# Reading an antibody interface, residue by residue

The target was an ATP-binding protein, or a domain of one: MEHTPAVVRDGRETRERTAPDPPPPLVLNYPAGDVVVISGLPGSGKSTLIRRAVPDGVGRIDSQTVRDRWDAGVAGRLLPYAAYRPLVRVAHYLGLLRALRTGRSLVVHDCGVLPWVRGWIAWSVRRGGRGMHLVVLDVPPGTALDGQAARGRTVSRYAFARHRRAVGRLLAAAADGRTRFPVTVLDRGAADRVRAVRFE

The starting antibody Fv was: VH: QVQLVQSGAEVKKPGSSVKVSCKASGYTFTKHALSWVRQAPGQGLEYLGYIQPNIGYTNYNDKFKGRVTITADKSTSTAYMELSSLRSEDTAVYYCARNNILSIRNPFAVWGQGTMVTVSS VL: DVVMTQSPLSLPVTLGQPASISCRSSQSLEYSPFINLLYWFQQRPGQSPRRLIYKASKRDSGVPDRFSGSGSGTDFTLKISRVEAEDVGVYYCMQSYQTPLTFGQGTKLEIK

This is the structural model for those sequences.
């Protein structure tokens, strides 16, 4: 396990000065109208970070939200997920397309599996005079697996391995300067300290 | 091309502090983490910590926690390392080094020239 | 903390002959299949360190091809196929698998 033995809690304590000061909160600032893609392994804390730090006025694009809607609907009651998974993906990408057309600030939840989607987003926002930014949650694969188990959601070992390879390739591309957008990499400690993602 | 130019040598008394600067050029300052490493005379290399200049995140070696402060000024593309409560054991050459990404995963690709800090009475 | 152990600590070598430096970590440095977060640095006398090898086996730009890195998991090796006079210095392995980043003790390469 890398370096995150303890979870940092929300809020600054107002107690005595004899205790060490907590690390300051981190705020990620982006231009209004820009798009932030948050990538990382399943179980790396992406959804928790988005829920905690992304303000209500910012569009949120998450395929799990689309899947939850379909799971609760007629298809989910009548069919196993595998049978309607392609439709969930189509609905997700249509929702993303609609959101991109609005020009509003967006946060996109991404597991790092489909690199052409990131290229498409980057191309789309650049045409509109906007920027794309990538945030990668870089946690060890074992930590990500523990996080999935703790939340009661698991992906197959095959799917997890595919995500692992995709995230690894993304980090390598960023290190080689081969991405066409800025990349921020957060380890677990940094991610836990992010209190806000602002668009100004 | 990529250059890290550090401030000059310093002589300090025990109990004082020192602040070493590292001016970066030849790349986009906010796209790469900067790290600090020291080397006592005749000794090996020792990691102090790093900073992600874009967001101000720092991570320190616990050995130095409480004495080391790393900062960055985006407007001047300059990082700083301050070591407080100096002792004679802190006599060393202090290096800044650039990582190839904003993390520890591709570290220390480019090094500064080093800054000798001597702590003596 | 991950402990990095180098062997040998002193390495006298005849010019033109090969040299080999071993590095062992106290835990696996394998981040993903075939990606090991192990690095090699060279420090010539009076100079700053210079990175030679990243991710166990990849040479940095401008590093002569007589330098090569190999190994995985916990055992790693830096090889110099033909030692030249300019290769004199101290060589360090280092891991970036977890913080704090830690270096080996160093191997001083000298010409006999």
């Amino acid at each position: 396990m890398e370096h995150t033995p303890a979870v940092v809690r929300d809020g600054r304590e107002t107690r005595e000065r004899t205790a060490p000061d907590p690390p300051p909160p981190l705020v990620l600032n982006y231009p209004a109208g820009d798009v932030v893609v948050i990538s990382g392994l399943p179980g790396s804390g992406k959804s928790t970070l988005i829920r905690r730090a992304v303000p209500d006025g910012v569009g949120r694009i998450d395929s799990q939200t689309v899947r939850d809607r379909w799971d609760a609907g007629v298809a989910g009651r009548l069919l196993p997920y595998a049978a309607y998974r392609p439709l969930v993906r189509v609905a997700h990408y249509l929702g993303l397309l609609r959101a991109l057309r609005t020009g509003r600030s967006l946060v996109v939840h991404d597991c790092g599996v489909l690199p052409w989607v990131r290229g498409w987003i980057a191309w789309s926002v650049r045409r509109g005079g906007r920027g794309m930014h990538l945030v990668v949650l870089d946690v060890p694969p074992g930590t990500a697996l523990d996080g999935q188990a703790a939340r009661g959601r698991t992906v197959s070992r095959y799917a997890f391995a595919r995500h692992r390879r995709a995230v690894g390739r993304l980090l390598a591309a960023a290190a080689d300067g081969r991405t066409r957008f800025p990349v921020t990499v957060l380890d677990r400690g940094a991610a836990d300290r992010v209190r806000a993602v602002r668009f100004e | 091309q990529v250059q890290l130019v550090q401030s000059g040598a310093e002589v300090k008394k025990p109990g004082s502090s020192v602040k070493v600067s590292c001016k970066a050029s030849g790349y986009t300052f906010t796209k790469h983490a900067l790290s600090w490493v020291r080397q006592a005379p005749g000794q090996g290399l020792e990691y102090l910590g790093y900073i992600q200049p874009n967001i101000g995140y720092t991570n320190y070696n616990d050995k130095f926690k409480g004495r080391v402060t790393i900062t960055a000024d985006k407007s001047t593309s300059t990082a700083y390392m301050e070591l407080s409560s100096l002792r004679s054991e802190d006599t060393a050459v202090y290096y800044c080094a650039r990582n190839n990404i904003l993390s520890i995963r591709n570290p220390f690709a480019v090094w500064g020239q080093g800054t000798m800090v001597t702590v003596s009475s | 903390d991950v402990v990095m152990t180098q062997s040998p600590l002193s390495l006298p070598v005849t010019l033109g002959q090969p040299a080999s430096i071993s590095c062992r970590s106290s835990q696996s440095l394998e981040y993903s299949p075939f990606i090991n977060l192990l690095y090699w640095f060279q420090q010539r006398p009076g100079q700053s360190p210079r990175r030679l090898i990243y991710k166990a086996s990849k040479r940095d730009s401008g590093v002569p091809d007589r330098f090569s890195g190999s190994g995985s998991g916990t055992d790693f090796t830096l090889k110099i196929s033909r030692v030249e006079a300019e290769d004199v210095g101290v060589y360090y392995c280092m891991q970036s698998y977890q913080t704090p980043l830690t270096f080996g003790q160093g191997t001083k390469l000298e010409i006999k």

All structures and binding effects here were computed rather than measured, and they may be mistaken.

## The heavy-chain CDR3 loop

The first variant changed R to E at position H:105. (H: and L: mark the antibody's heavy and light chains, each numbered sequentially; target residues have no prefix.) The arginine lay against D138 and formed a salt bridge with it. The predicted effect on binding was strongly unfavorable, so the starting design remained the reference, the best design so far. No reliable pose emerged, but an acid facing D138 probably turned attraction into repulsion.

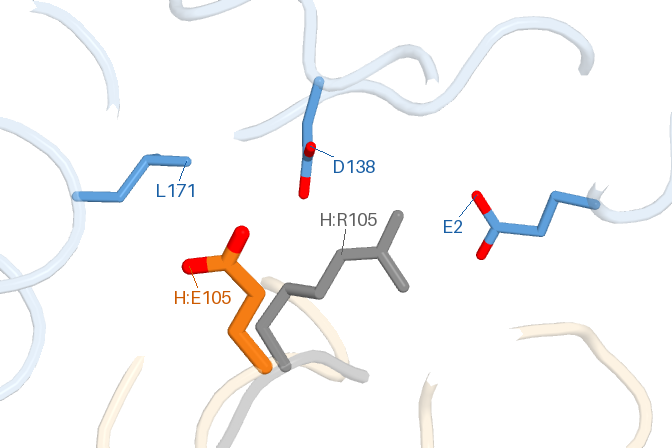
R to E at position H:105 on the reference pose, with the old side chain gray, the new one orange and target residues E2, D138 and L171 blue. The close-ups each come from a single predicted structure, whose polar contacts are dashed; the description keeps to bonds found in a majority of the models.

The next variant paired that substitution with N to D at position H:106, where the asparagine touched A175. Once both were introduced, the predicted interaction weakened sharply. The pose was uncertain, and since the glutamate alone had been so damaging, the aspartate's share could not be judged.

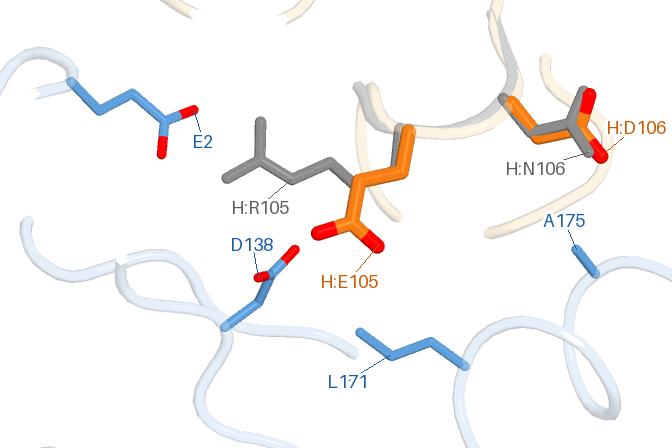
R to E at position H:105 and N to D at position H:106 on the reference pose, with E2, D138, L171 and A175.

## Heavy-chain CDR2 and the CDR3 loops

Consider I to V at position H:55, whose isoleucine rested on target residue L28. It badly hurt predicted binding and left no trustworthy pose. Valine is only one carbon smaller, which suggested that this hydrophobic contact depended on reach.

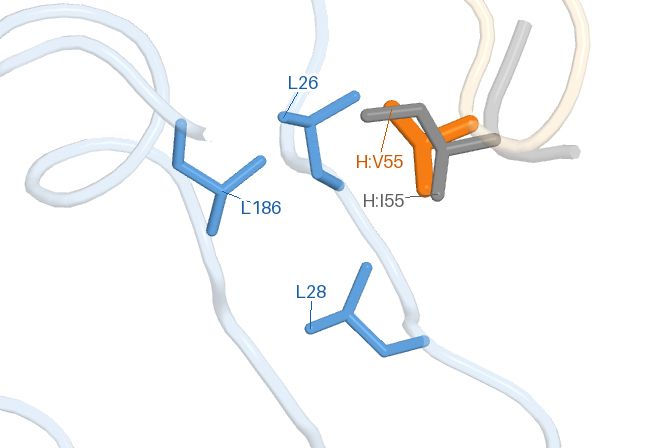
I to V at position H:55, with target residues L26, L28 and L186.

Another variant combined Q to T at position H:52 with R to K at position H:105. The glutamine hydrogen-bonded to the V185 backbone, while the arginine paired with D138. Computed binding was much weaker, with no dependable pose. Threonine may have been too short, and lysine keeps the charge without arginine's broad hydrogen-bonding group, but neither substitution was tested alone.

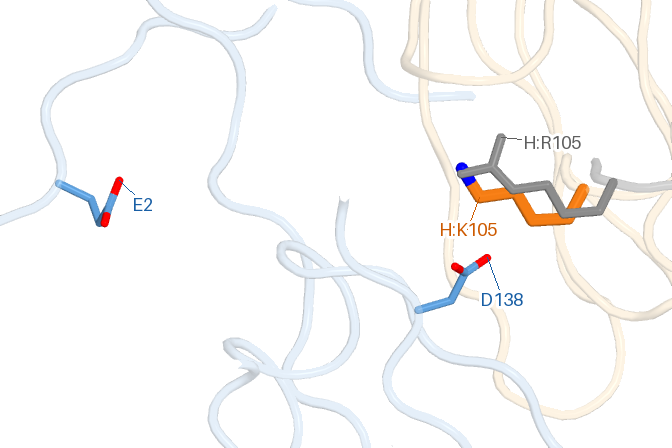
R to K at position H:105, with E2 and D138.

Q to S at position L:98 replaced a residue with no consistent target contact. With this substitution, engagement was expected to be impaired. The variant could not be placed confidently, and the contacts did not explain the loss.

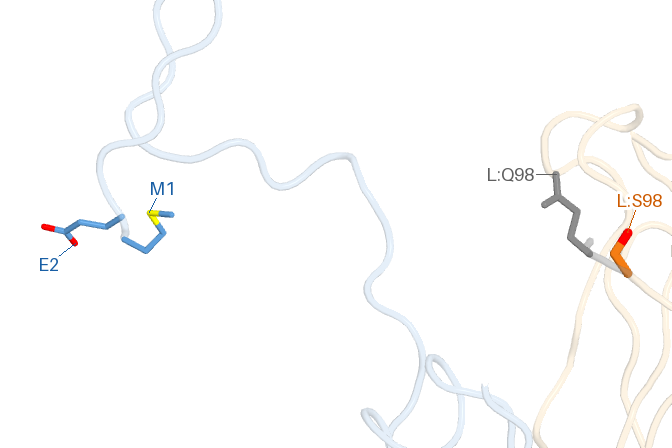
Q to S at position L:98, with M1 and E2.

Q to S at position H:52 changed only the glutamine bonded to the V185 backbone. It rendered the antibody a weaker predicted binder than the reference. The pose was unresolved, but serine, like threonine, plausibly fell short of that backbone.

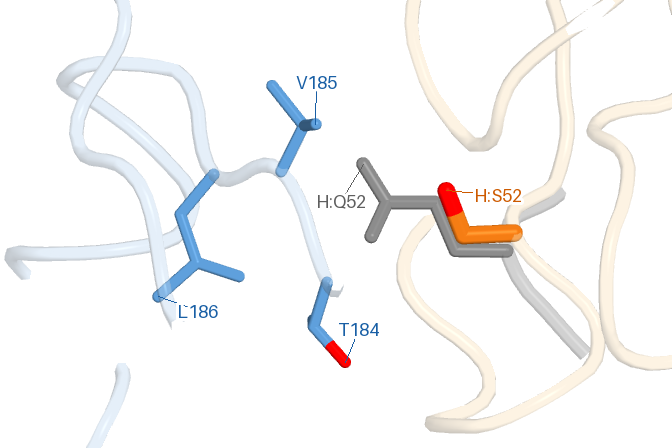
Q to S at position H:52, with T184, V185 and L186.

## Facing D138 and the V185 strand

Y to D at position L:31 replaced a tyrosine that hydrogen-bonded to D138 and made a backbone hydrogen bond with R164. The prediction was strongly unfavorable and offered no reliable pose. Losing the aromatic ring and placing an acid near D138 could both have contributed.

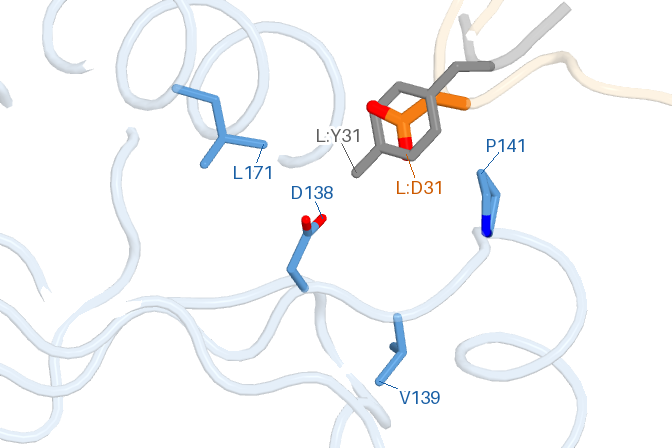
Y to D at position L:31, with D138, V139, P141 and L171.

L to N at position H:102 replaced a leucine that only grazed V183, T184 and V185. Once it was introduced, the modelled interaction strengthened greatly, and this variant became the reference. The asparagine merely brushed V185, so direct contacts did not explain the gain. A polar residue may have better suited the loop's shape or its exposure to water.

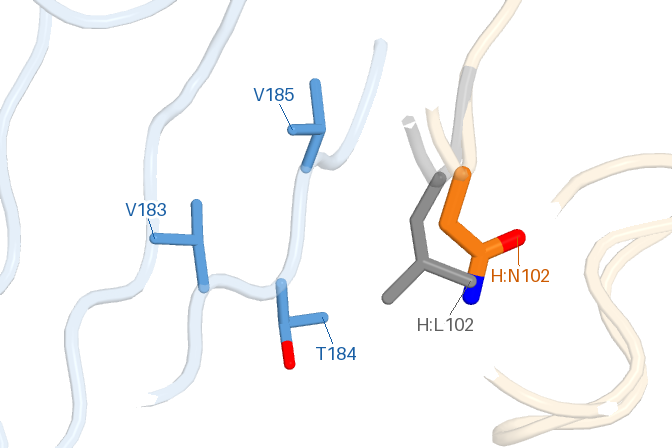
L to N at position H:102, with V183, T184 and V185.

## Tyrosines around D187 and P141

On that background came Y to N at position H:50 and Y to I at position H:57. Both tyrosines hydrogen-bonded to D187, and H:Y57 also lay across target residues L26, G189, A190 and R193. The pair severely hurt predicted binding, and no convincing pose emerged. Removing both hydroxyls and a broad aromatic surface likely left this patch poorly held, though the effects could not be separated.

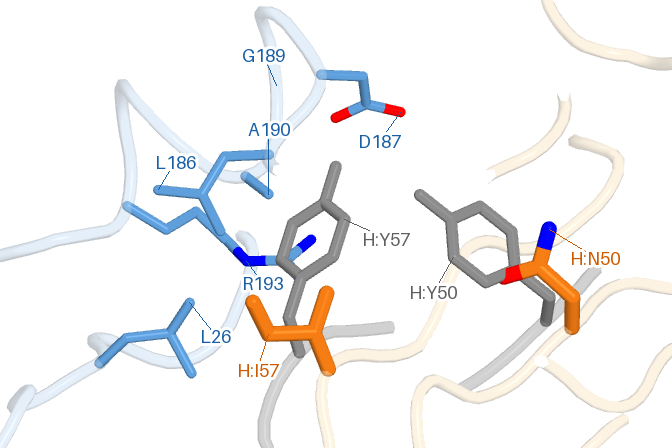
Y to I at position H:57 and Y to N at position H:50, with target residues L26, D187, A190 and R193 among those drawn.

E to S at position L:30 came with Y to V at position L:97. The glutamate skimmed R164, and the tyrosine sat against P140 and P141. Computed binding was about the same, so the reference stayed. Neither new residue kept a steady contact, and L:Y31 lost its packing against target residue L171. These contacts therefore seemed dispensable here.

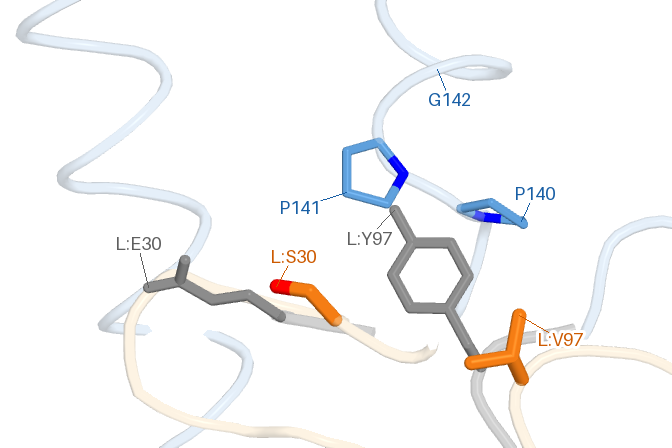
Y to V at position L:97 and E to S at position L:30, with P140, P141 and G142.

Y to N at position H:50 returned alongside Y to I at position L:31. H:Y50 bonded to D187, while L:Y31 bonded to D138, touched the target's P141 and L171, and made its backbone bond with R164. Engagement was expected to be greatly impaired. H:N50 had no stable contact, and L:I31 kept only P141 and the backbone bond, although H:I101 gained packing against V185. Both variants containing H:N50 fared badly, which pointed to the D187 bond without isolating it.

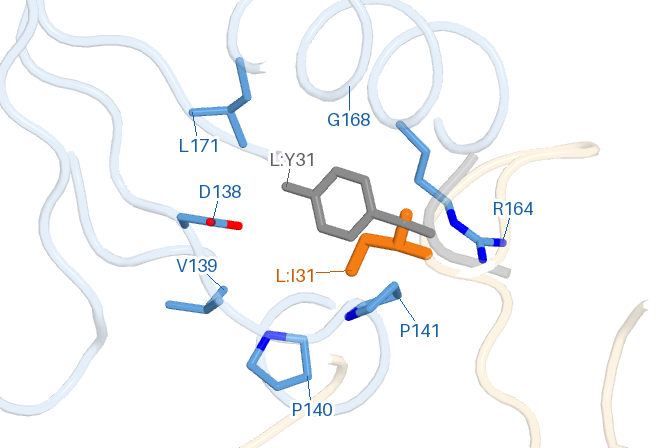
Y to I at position L:31, with target residues including D138, P141, R164 and L171.

## Along heavy-chain CDR2 and light-chain CDR1

T to A at position H:58 was paired with F to G at position L:34. The threonine had only a glancing contact with R193, and the phenylalanine had no steady partner. Together, the substitutions rendered the antibody a stronger predicted binder, and both joined the reference. Contacts at these positions stayed the same and offered no explanation. Glycine might have eased the light-chain loop's conformation, but neither substitution could take the credit alone.

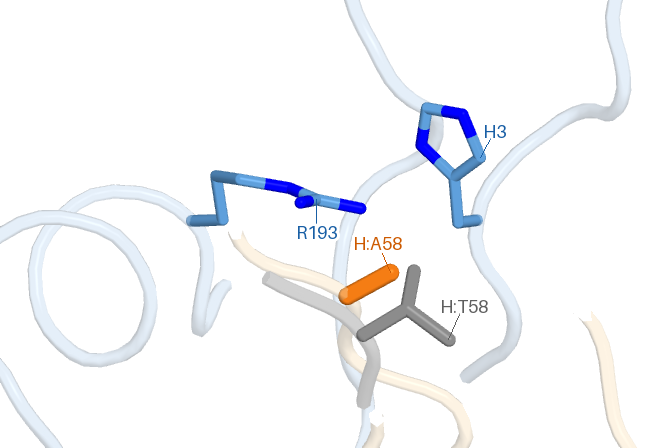
T to A at position H:58, with target residues H3 and R193.

Next came Y to P at position L:31 and S to I at position L:32. The tyrosine had its bonds with D138 and R164 and touched target residues P141, G168 and L171, while the serine leaned on R164. The predicted effect was unfavorable.

The pose shifted, with L:P31 keeping only the backbone bond and L:I32 meeting R164, R165, G168 and R169. H:N59 gained a hydrogen bond to D187, and H:N106 gained one to the A175 backbone. H:R105 moved its packing from D138 to the target's L171, and L:Y97 left P141. The added contacts apparently did not offset the lost ones.

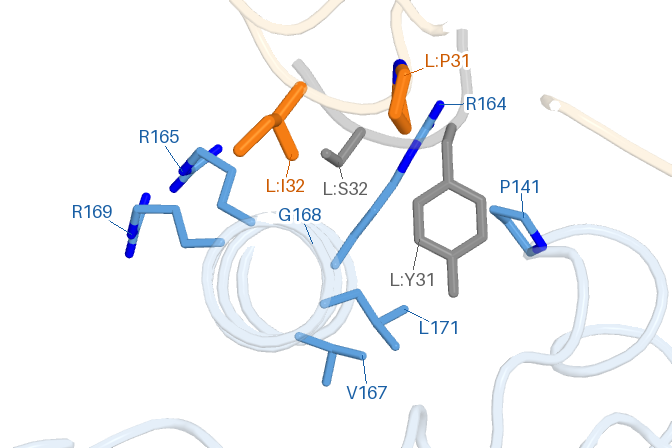
Y to P at position L:31 and S to I at position L:32, with target residues including P141, R164, R165, G168 and R169.

G to D at position H:56 added a side chain where there had been no steady contact. With it in place, the predicted interaction persisted essentially unaltered, and the reference was kept. The pose shifted, the aspartate grazed target residue L26, and H:Y57 gained a hydrogen bond to the A190 backbone. This position seemed peripheral enough to tolerate a charge.

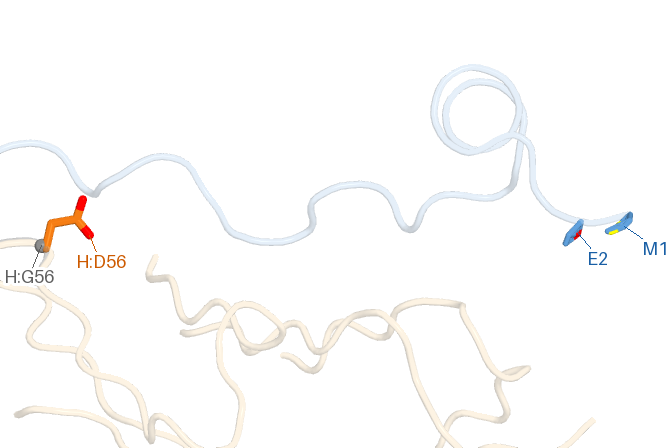
G to D at position H:56, with M1 and E2.

Now consider L to Y at position L:37, where the leucine made no lasting target contact. It helped predicted binding and was carried forward. The tyrosine only just reached target residue L171, but H:N59 gained a hydrogen bond to D187 and H:N106 one to the A175 backbone. L:Y31 gained packing against R164 while losing its D138 bond, and L:Y97 left P141. The larger side chain may have acted indirectly, by adjusting how the loops sat.

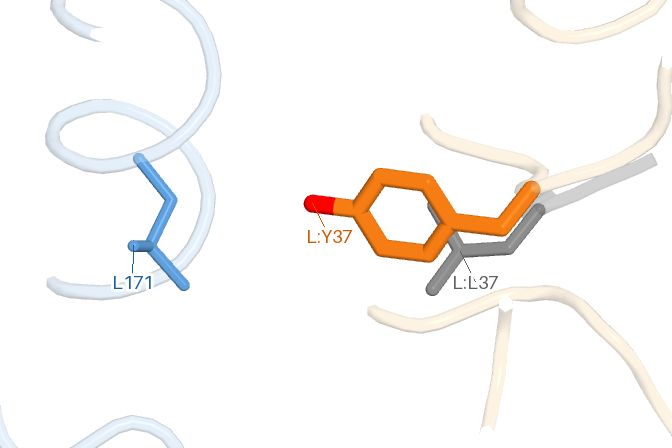
L to Y at position L:37, with target residue L171.

## The whole interface

The best design overall carried L to N at position H:102, T to A at position H:58, F to G at position L:34 and L to Y at position L:37. Its modelled interface was confident, and its predicted binding was far better than that of the start.

Its sequence was: VH: QVQLVQSGAEVKKPGSSVKVSCKASGYTFTKHALSWVRQAPGQGLEYLGYIQPNIGYANYNDKFKGRVTITADKSTSTAYMELSSLRSEDTAVYYCARNNINSIRNPFAVWGQGTMVTVSS VL: DVVMTQSPLSLPVTLGQPASISCRSSQSLEYSPGINYLYWFQQRPGQSPRRLIYKASKRDSGVPDRFSGSGSGTDFTLKISRVEAEDVGVYYCMQSYQTPLTFGQGTKLEIK

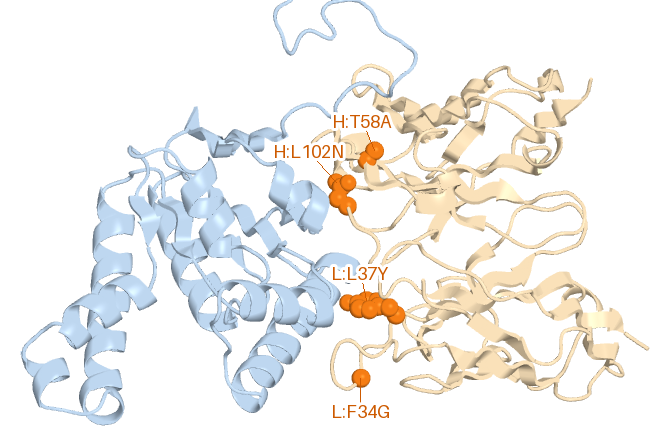
The final complex, with the target pale blue, the antibody pale orange and the side chains that differ from the start as orange spheres.

For this target, the predictions favored arginine at H:105 against D138, glutamine at H:52 reaching the V185 backbone, and tyrosines at H:50 and H:57 bonding to D187, joined by H:N59. Hydrophobic H:I101 covered A174, A175 and V185, while H:N106 held A175. Isoleucine was preferred to valine at H:55, although its contact was not among those in the final interface.

On the light chain, they favored tyrosine at L:31, probably more for its ring against P141 and the R164 helix than for its D138 bond. L:K55 supplied a positive partner for D176. Where direct contact was faint or absent, they preferred asparagine at H:102, tyrosine at L:37 and, as a pair, small residues at H:58 and L:34.

The predictions argued against placing acids near D138, shortening H:52 or H:55, and giving up the tyrosines around D187, though that last evidence came only from paired substitutions.